# Tuning a minibinder against a fungal profilin

Let's begin with the starting design, a helical minibinder of 94 residues that sat against profilin from the Lichtheimiaceae, mainly through its first and third helices. All the structures and outcomes that follow were predicted by computation, and none was measured in an experiment.

The target: MSWQQYVDENLIGTGNVSQAGIFGLKDGSPWATSPSFEVKSSDIKKIIAGFHDQGISLHMSGIHVAGVMYSVIKADNLSIYGKKGTSGVCIAKTEQCLVIGVYKEGIEIGNCAKTVEQMADFLRQKNY

The starting binder: DRDFNELLIRLIYRLRERFPEIFRSERFRRDFIRLYRGVRDGRISREELRRRLDDLFRPFGDERGDEEFRELKAEFEDNFERLFEFYRELFARQ

The predicted pose of the binder on its target:
Amino acid sequence: MSWQQYVDENLIGTGNVSQAGIFGLKDGSPWATSPSFEVKSSDIKKIIAGFHDQGISLHMSGIHVAGVMYSVIKADNLSIYGKKGTSGVCIAKTEQCLVIGVYKEGIEIGNCAKTVEQMADFLRQKNY
Amino acid sequence: DRDFNELLIRLIYRLRERFPEIFRSERFRRDFIRLYRGVRDGRISREELRRRLDDLFRPFGDERGDEEFRELKAEFEDNFERLFEFYRELFARQ
Repeated sequence: MSWQQYVDENLIGTGNVSQAGIFGLKDGSPWATSPSFEVKSSDIKKIIAGFHDQGISLHMSGIHVAGVMYSVIKADNLSIYGKKGTSGVCIAKTEQCLVIGVYKEGIEIGNCAKTVEQMADFLRQKNY
Repeated sequence: DRDFNELLIRLIYRLRERFPEIFRSERFRRDFIRLYRGVRDGRISREELRRRLDDLFRPFGDERGDEEFRELKAEFEDNFERLFEFYRELFARQ
């Protein structure tokens, strides 16, 4: 199964994630993204840095993803969640990549988070 | 260091809510993050910590005359001193 199939079927196809992508940790480059989900590698690098300072930098600056700024609601070594009104972002880190899911009005954060975390767990089991 | 980071995060949100003009300053956000990283990584002395904390808040604090700002600044300073002591002790065990 390709990286694009993971995004299209296991993230977007669940109905629990409105936009999604998987990004490499080495340089922040996209491995696959849903249509029109364009995230600058500079923003990915800032998210990666946030995993290394317990989220302090992201609490200061916000989480910037695809032109939207989210306020941090949870941050630890493996996961960062952000919220903006009825929308939000769930980010999970593996050994080699980030799994990012965005939810919008009509989708519960818990369902988005579960979907993103399950993909990350699957990738960790595959040594990614 | 979890308790100190949680307290620091609460103080960040109080500062953002009560004094949002400070968080619009790119210089403030940059210097704050650099100071936190310097403390975490054991790269600064206690004297340098105190000097940087004073410099960080100086442009905003004394001119305002705001007791809430002075109290919040003092809480940030205390939290950073405790973080400093925690990381110095951690590195001493290495």

The target's M60 lay among the binder's I12, F23, F28, R29, F32 and I33. Next door, the target's H59 met I9, I12, Y13 and R16 from the binder's first helix, while the target's I56 touched the binder's L8, I9 and Y36. A more polar stretch of the target, H52, D53 and Q54, faced the binder's N5, Y36, R37 and R40.

Each candidate made one substitution in the running best, initially this design, and was compared with it.

## Candidate 1: R to H at position 16

In the binder's first helix, R16 hydrogen-bonded to the backbone of the target's H59. Histidine, the prediction said, left the binder holding the target less tightly. No reliable pose emerged, but the shorter side chain may have been unable to reach that backbone.

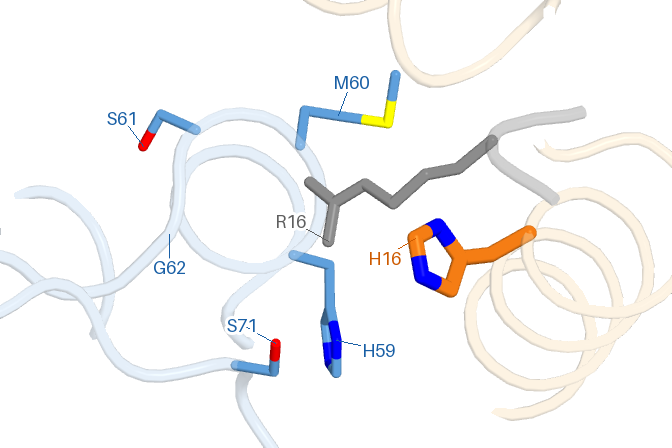
R to H at position 16, with the old side chain gray, the new one orange, and the target's H59, M60, S61, G62 and S71 blue. Dashes in these pictures mark polar contacts in a single prediction; the text counts only contacts that most of the models share.

## Candidate 2: F to E at position 28

Over in the third helix, the binder's F28 rested against the target's M60. The change to glutamate sharply decreased predicted affinity. The variant could not be placed with confidence; presumably a charge was a poor replacement for an aromatic ring beside a greasy methionine.

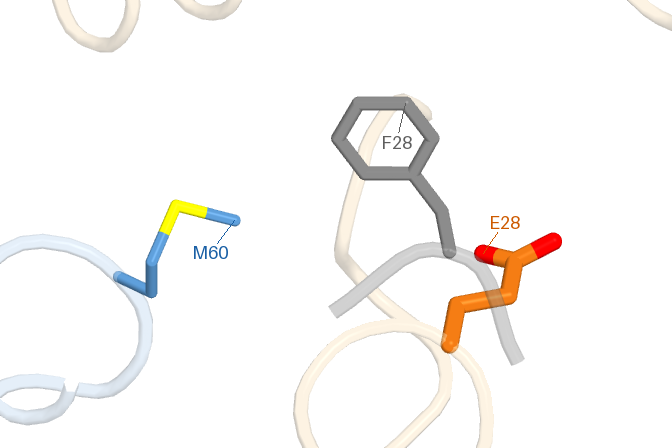
F to E at position 28, overlaid on the earlier pose beside the target's M60.

## Candidate 3: I to W at position 33

The binder's I33, on the same helix, touched the target's S57 and M60. With tryptophan swapped in, the design ended up a far weaker binder in the prediction. Its placement was uncertain, and the big ring system may simply have lacked room.

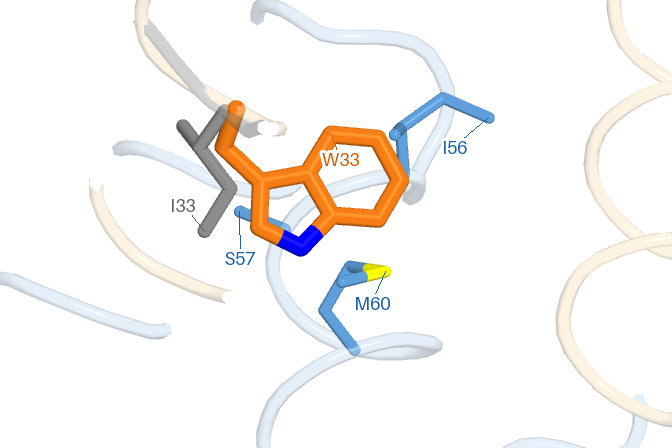
I to W at position 33, overlaid on the earlier pose with the target's I56, S57 and M60.

## Candidate 4: I to K at position 33

Here lysine replaced that same isoleucine, the neighbour of the target's S57 and M60. Built from the running best, this variant was predicted to be the weaker binder. Again there was no trustworthy pose, though a long, charged side chain plausibly fitted poorly beside the methionine.

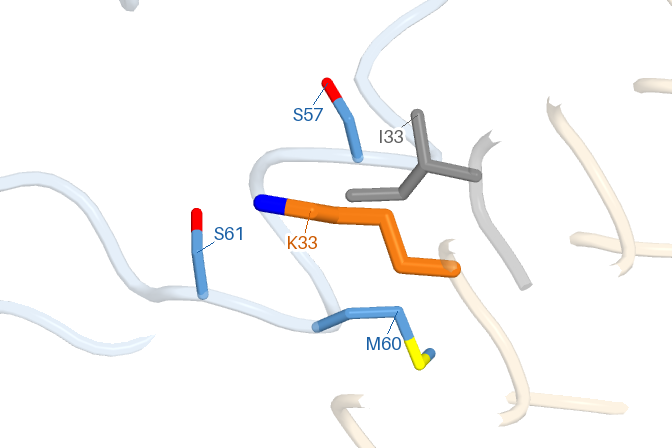
I to K at position 33, with the target's S57, M60 and S61.

## Candidate 5: F to T at position 23

Now to the binder's second helix, where F23 leaned on the target's M60. Introduced there, threonine improved the computed affinity, and this became the running best.

T23 made no consistent contact with the target, and the binder's Y13 lost a hydrogen bond to the backbone of the target's V72. The contacts did not explain the gain.

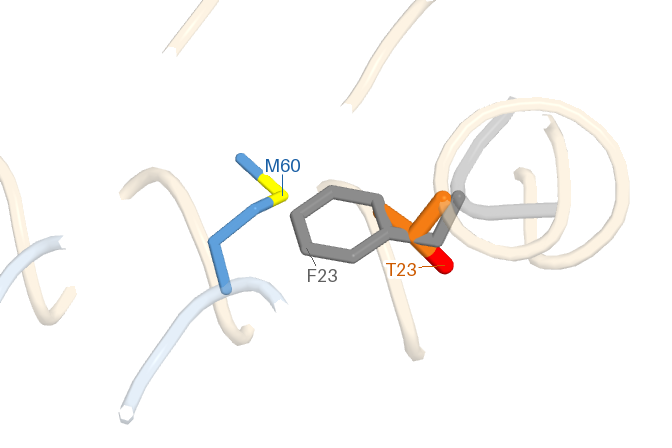
F to T at position 23, with the target's M60.

## Candidate 6: I to S at position 33

With T23 carried forward, serine replaced the binder's I33, which had lain against the target's S57 and M60. This left the binder gripping more tightly in the prediction, and it was kept.

S33 sat against the target's D53 and hydrogen-bonded to it. Other contacts shifted too: the binder's I12 now packed against the target's I56 and H59, and its T23 reached the target's M60. Meanwhile, the binder's N5 and I9 let go of the target's Q54 and I56, respectively, and its R37 lost a salt bridge to D53. Recall that tryptophan and lysine both fared worse here. A small hydroxyl side chain probably let the helix settle while giving the aspartate a partner.

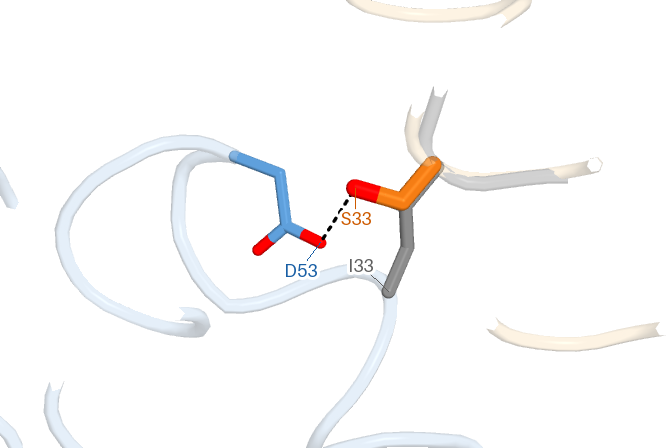
I to S at position 33, with the old binder overlaid on the new pose beside the target's D53.

## Candidate 7: I to D at position 9

Back in the first helix, the binder's I9 still touched the target's H59. The change to aspartate greatly decreased modelled affinity. No dependable pose was found. The histidine ring may have been better served by a nonpolar surface than by a charge that was costly to shield from water.

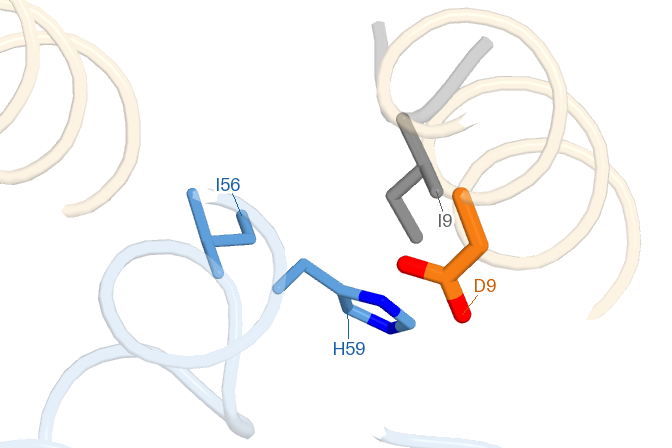
I to D at position 9, with the target's I56 and H59.

## Candidate 8: R to V at position 37

The binder's R37, in the third helix, lay against the target's D53. With valine swapped in, the design ended up a stronger predicted binder, and V37 joined T23 and S33 in the running best.

V37 contacted both H52 and D53 of the target. Remember that the arginine's salt bridge had already gone, so a compact side chain likely offered snugger packing at little cost.

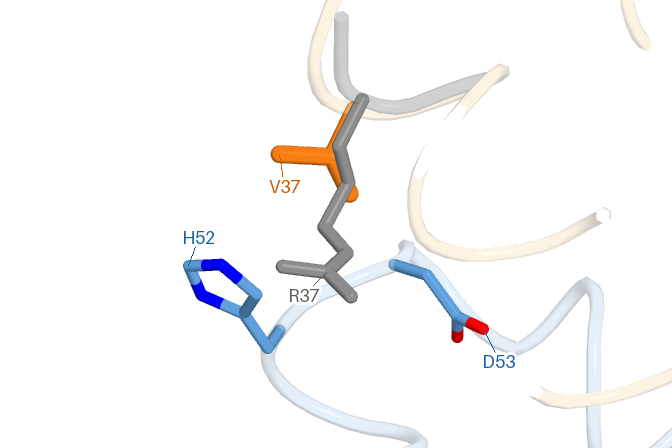
R to V at position 37, with the target's H52 and D53.

## Candidate 9: F to P at position 28

This variant of the new running best put proline in place of F28, a partner of the target's M60. It was predicted to be much the weaker binder. Its pose was unresolved, but proline may have distorted the helix and, like glutamate earlier, it took away the aromatic ring.

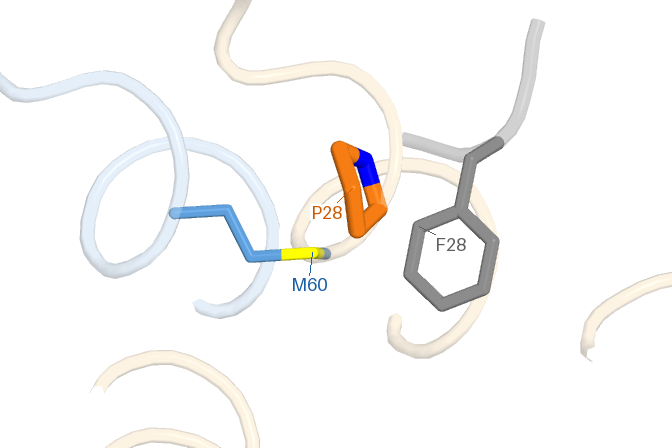
F to P at position 28, overlaid on the earlier pose beside the target's M60.

## Candidate 10: F to Y at position 32

One turn along, the binder's F32 spanned the target's I56 and M60. Introduced here, tyrosine severely compromised predicted affinity. Yet Y32 touched the same residues, so the contacts alone gave no explanation. Perhaps the added hydroxyl was crowded, or buried without a partner, in this nonpolar patch.

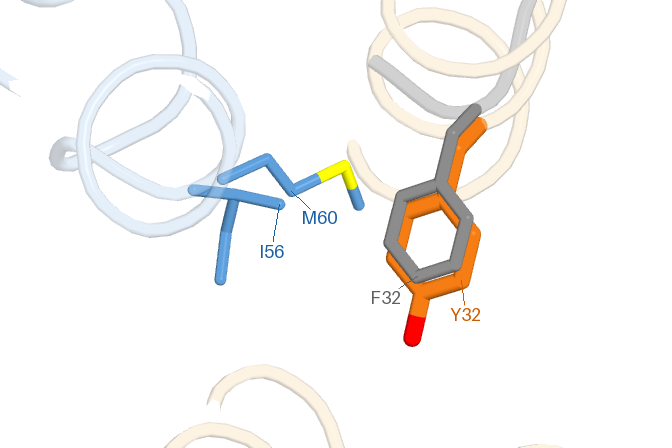
F to Y at position 32, with the target's I56 and M60.

## Candidate 11: R to Y at position 29

The binder's R29, also in the third helix, lay along the target's M60 and S61, near the like charge of the target's K46. Tyrosine was predicted to leave the binder holding on far less tightly. No convincing pose emerged. Any relief from charge repulsion may have been outweighed by putting a rigid ring where a flexible chain had fitted.

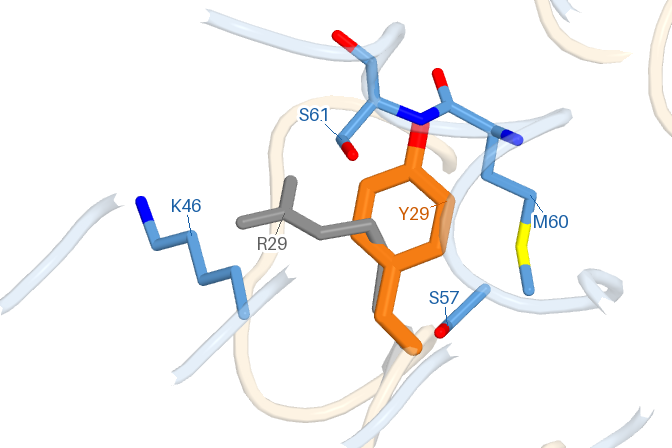
R to Y at position 29, overlaid on the earlier pose with the target's K46, S57, M60 and S61.

## Candidate 12: Y to T at position 36

Further along that helix, the binder's Y36 rested on the target's D53 and I56 and hydrogen-bonded to its Q54. The change to threonine decreased computed affinity.

T36 only grazed I56, and the binder's R40 moved its hydrogen bond from the target's backbone at H52 to that at D53. Threonine was probably too short to do tyrosine's work.

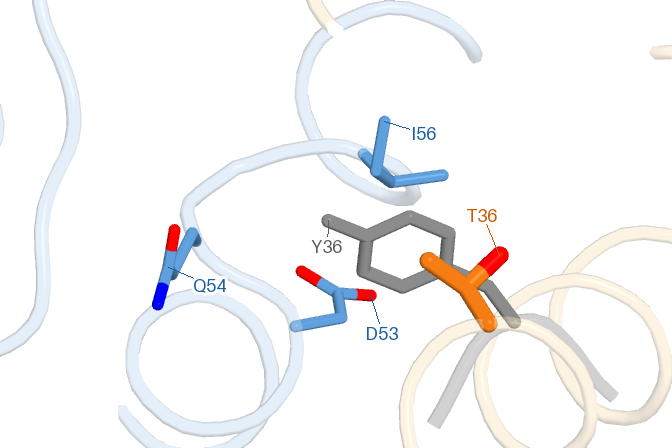
Y to T at position 36, with the target's D53, Q54 and I56.

## Candidate 13: Y to H at position 36

The same tyrosine, with its contacts to the target's D53, Q54 and I56, next gave way to histidine. With that swap, the design ended up a weaker binder in the prediction. H36 kept only the packing against I56. Taken with threonine, this suggested that the position needed both tyrosine's ring and its far-reaching hydroxyl.

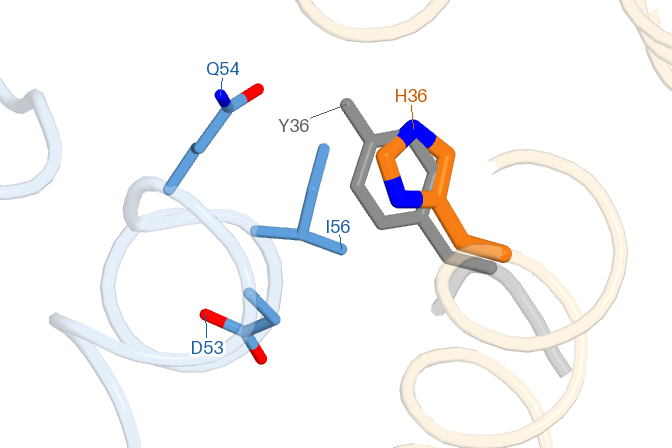
Y to H at position 36, with the target's D53, Q54 and I56.

## Candidate 14: V to F at position 37

This variant put phenylalanine in place of the binder's V37, which touched the target's H52 and D53. Beside the running best, it was by far the weaker predicted binder. It had no reliable placement. A site that had accommodated flexible arginine and preferred compact valine may have had no space for a stiff ring.

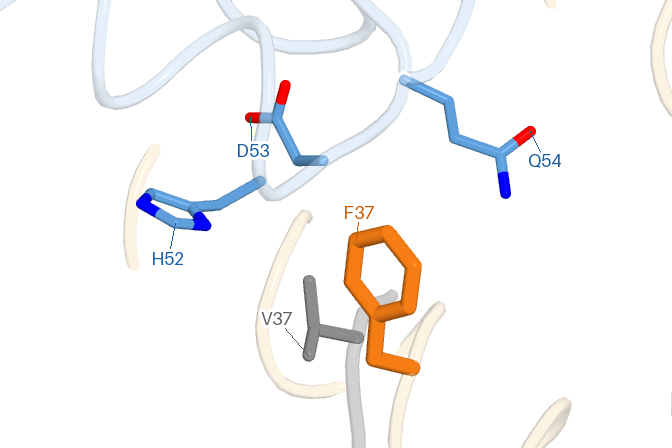
V to F at position 37, with the target's H52, D53 and Q54.

## Candidate 15: R to N at position 40

From the third helix, the binder's R40 hydrogen-bonded to the target's Q54 and to the backbone of its H52. Introduced here, asparagine roughly conserved predicted affinity, and the running best kept its arginine.

N40 merely brushed Q54, and the binder's Y36 lost its own bond to that residue. Apparently these hydrogen bonds were dispensable, so the setbacks at position 36 may have owed more to lost packing than to the hydroxyl.

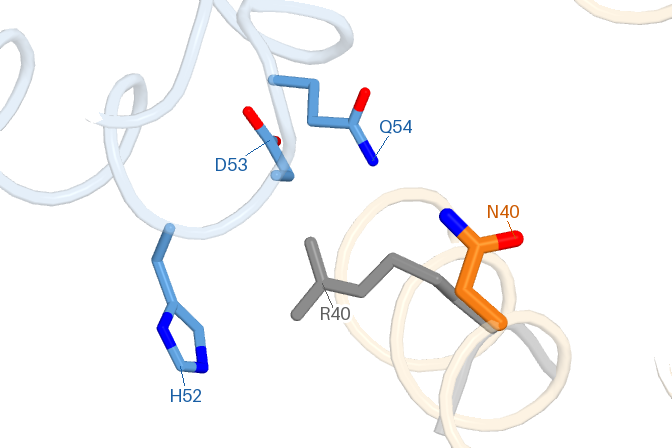
R to N at position 40, with the target's H52, D53 and Q54.

## Candidate 16: R to Y at position 40

Tyrosine then replaced the same arginine, the partner of the target's H52 backbone and Q54. The prediction had it leaving the binder less tightly bound.

Y40 made only glancing contact with Q54, while the binder's Y36 traded its hydrogen bond to Q54 for simple packing. Asparagine had lost the same bonds without a clear penalty, so the bulky ring was the likelier cause.

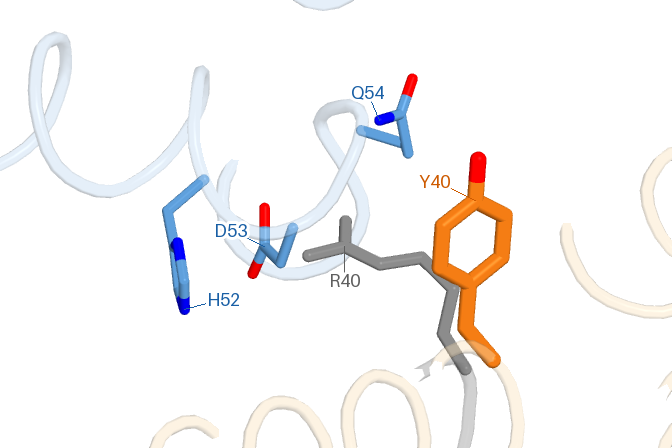
R to Y at position 40, with the target's H52, D53 and Q54.

## The overall best and what this target wanted

The best design was candidate 8, which carried F to T at position 23, I to S at position 33 and R to V at position 37. It was predicted to bind far better than the start, through a confidently modelled interface.

Its sequence: DRDFNELLIRLIYRLRERFPEITRSERFRRDFSRLYVGVRDGRISREELRRRLDDLFRPFGDERGDEEFRELKAEFEDNFERLFEFYRELFARQ

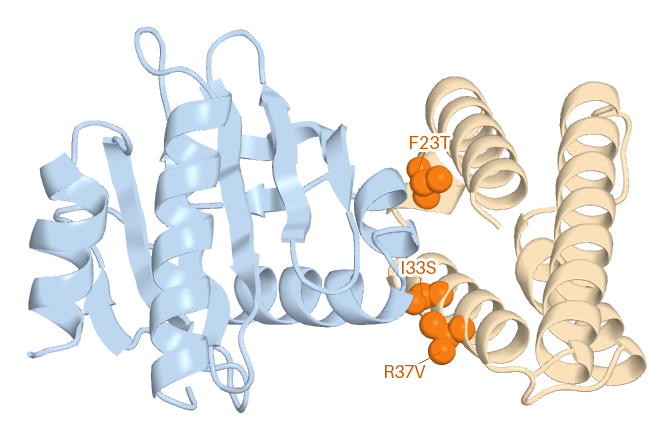
The whole final complex, with the target pale blue, the binder pale orange and the side chains changed from the start as orange spheres.

So what did the predictions favor? Around the target's I56 and M60, they favored phenylalanines at binder positions 28 and 32, flanked by a flexible arginine at 29 and the smaller threonine at 23. At the target's H59, they favored nonpolar isoleucine at 9 and a long hydrogen-bond donor, arginine, at 16. The binder's I12 and Y13 also contacted that histidine but were never varied. Along the target's H52 to Q54, they favored a small hydroxyl side chain at 33, tyrosine at 36 and compact valine at 37, with either arginine or asparagine at 40.

They disfavored acidic residues at 9 and 28, proline at 28, an added hydroxyl at 32, shorter side chains at 16 and 36, lysine at 33, and bulky rings at 29, 33, 37 and 40.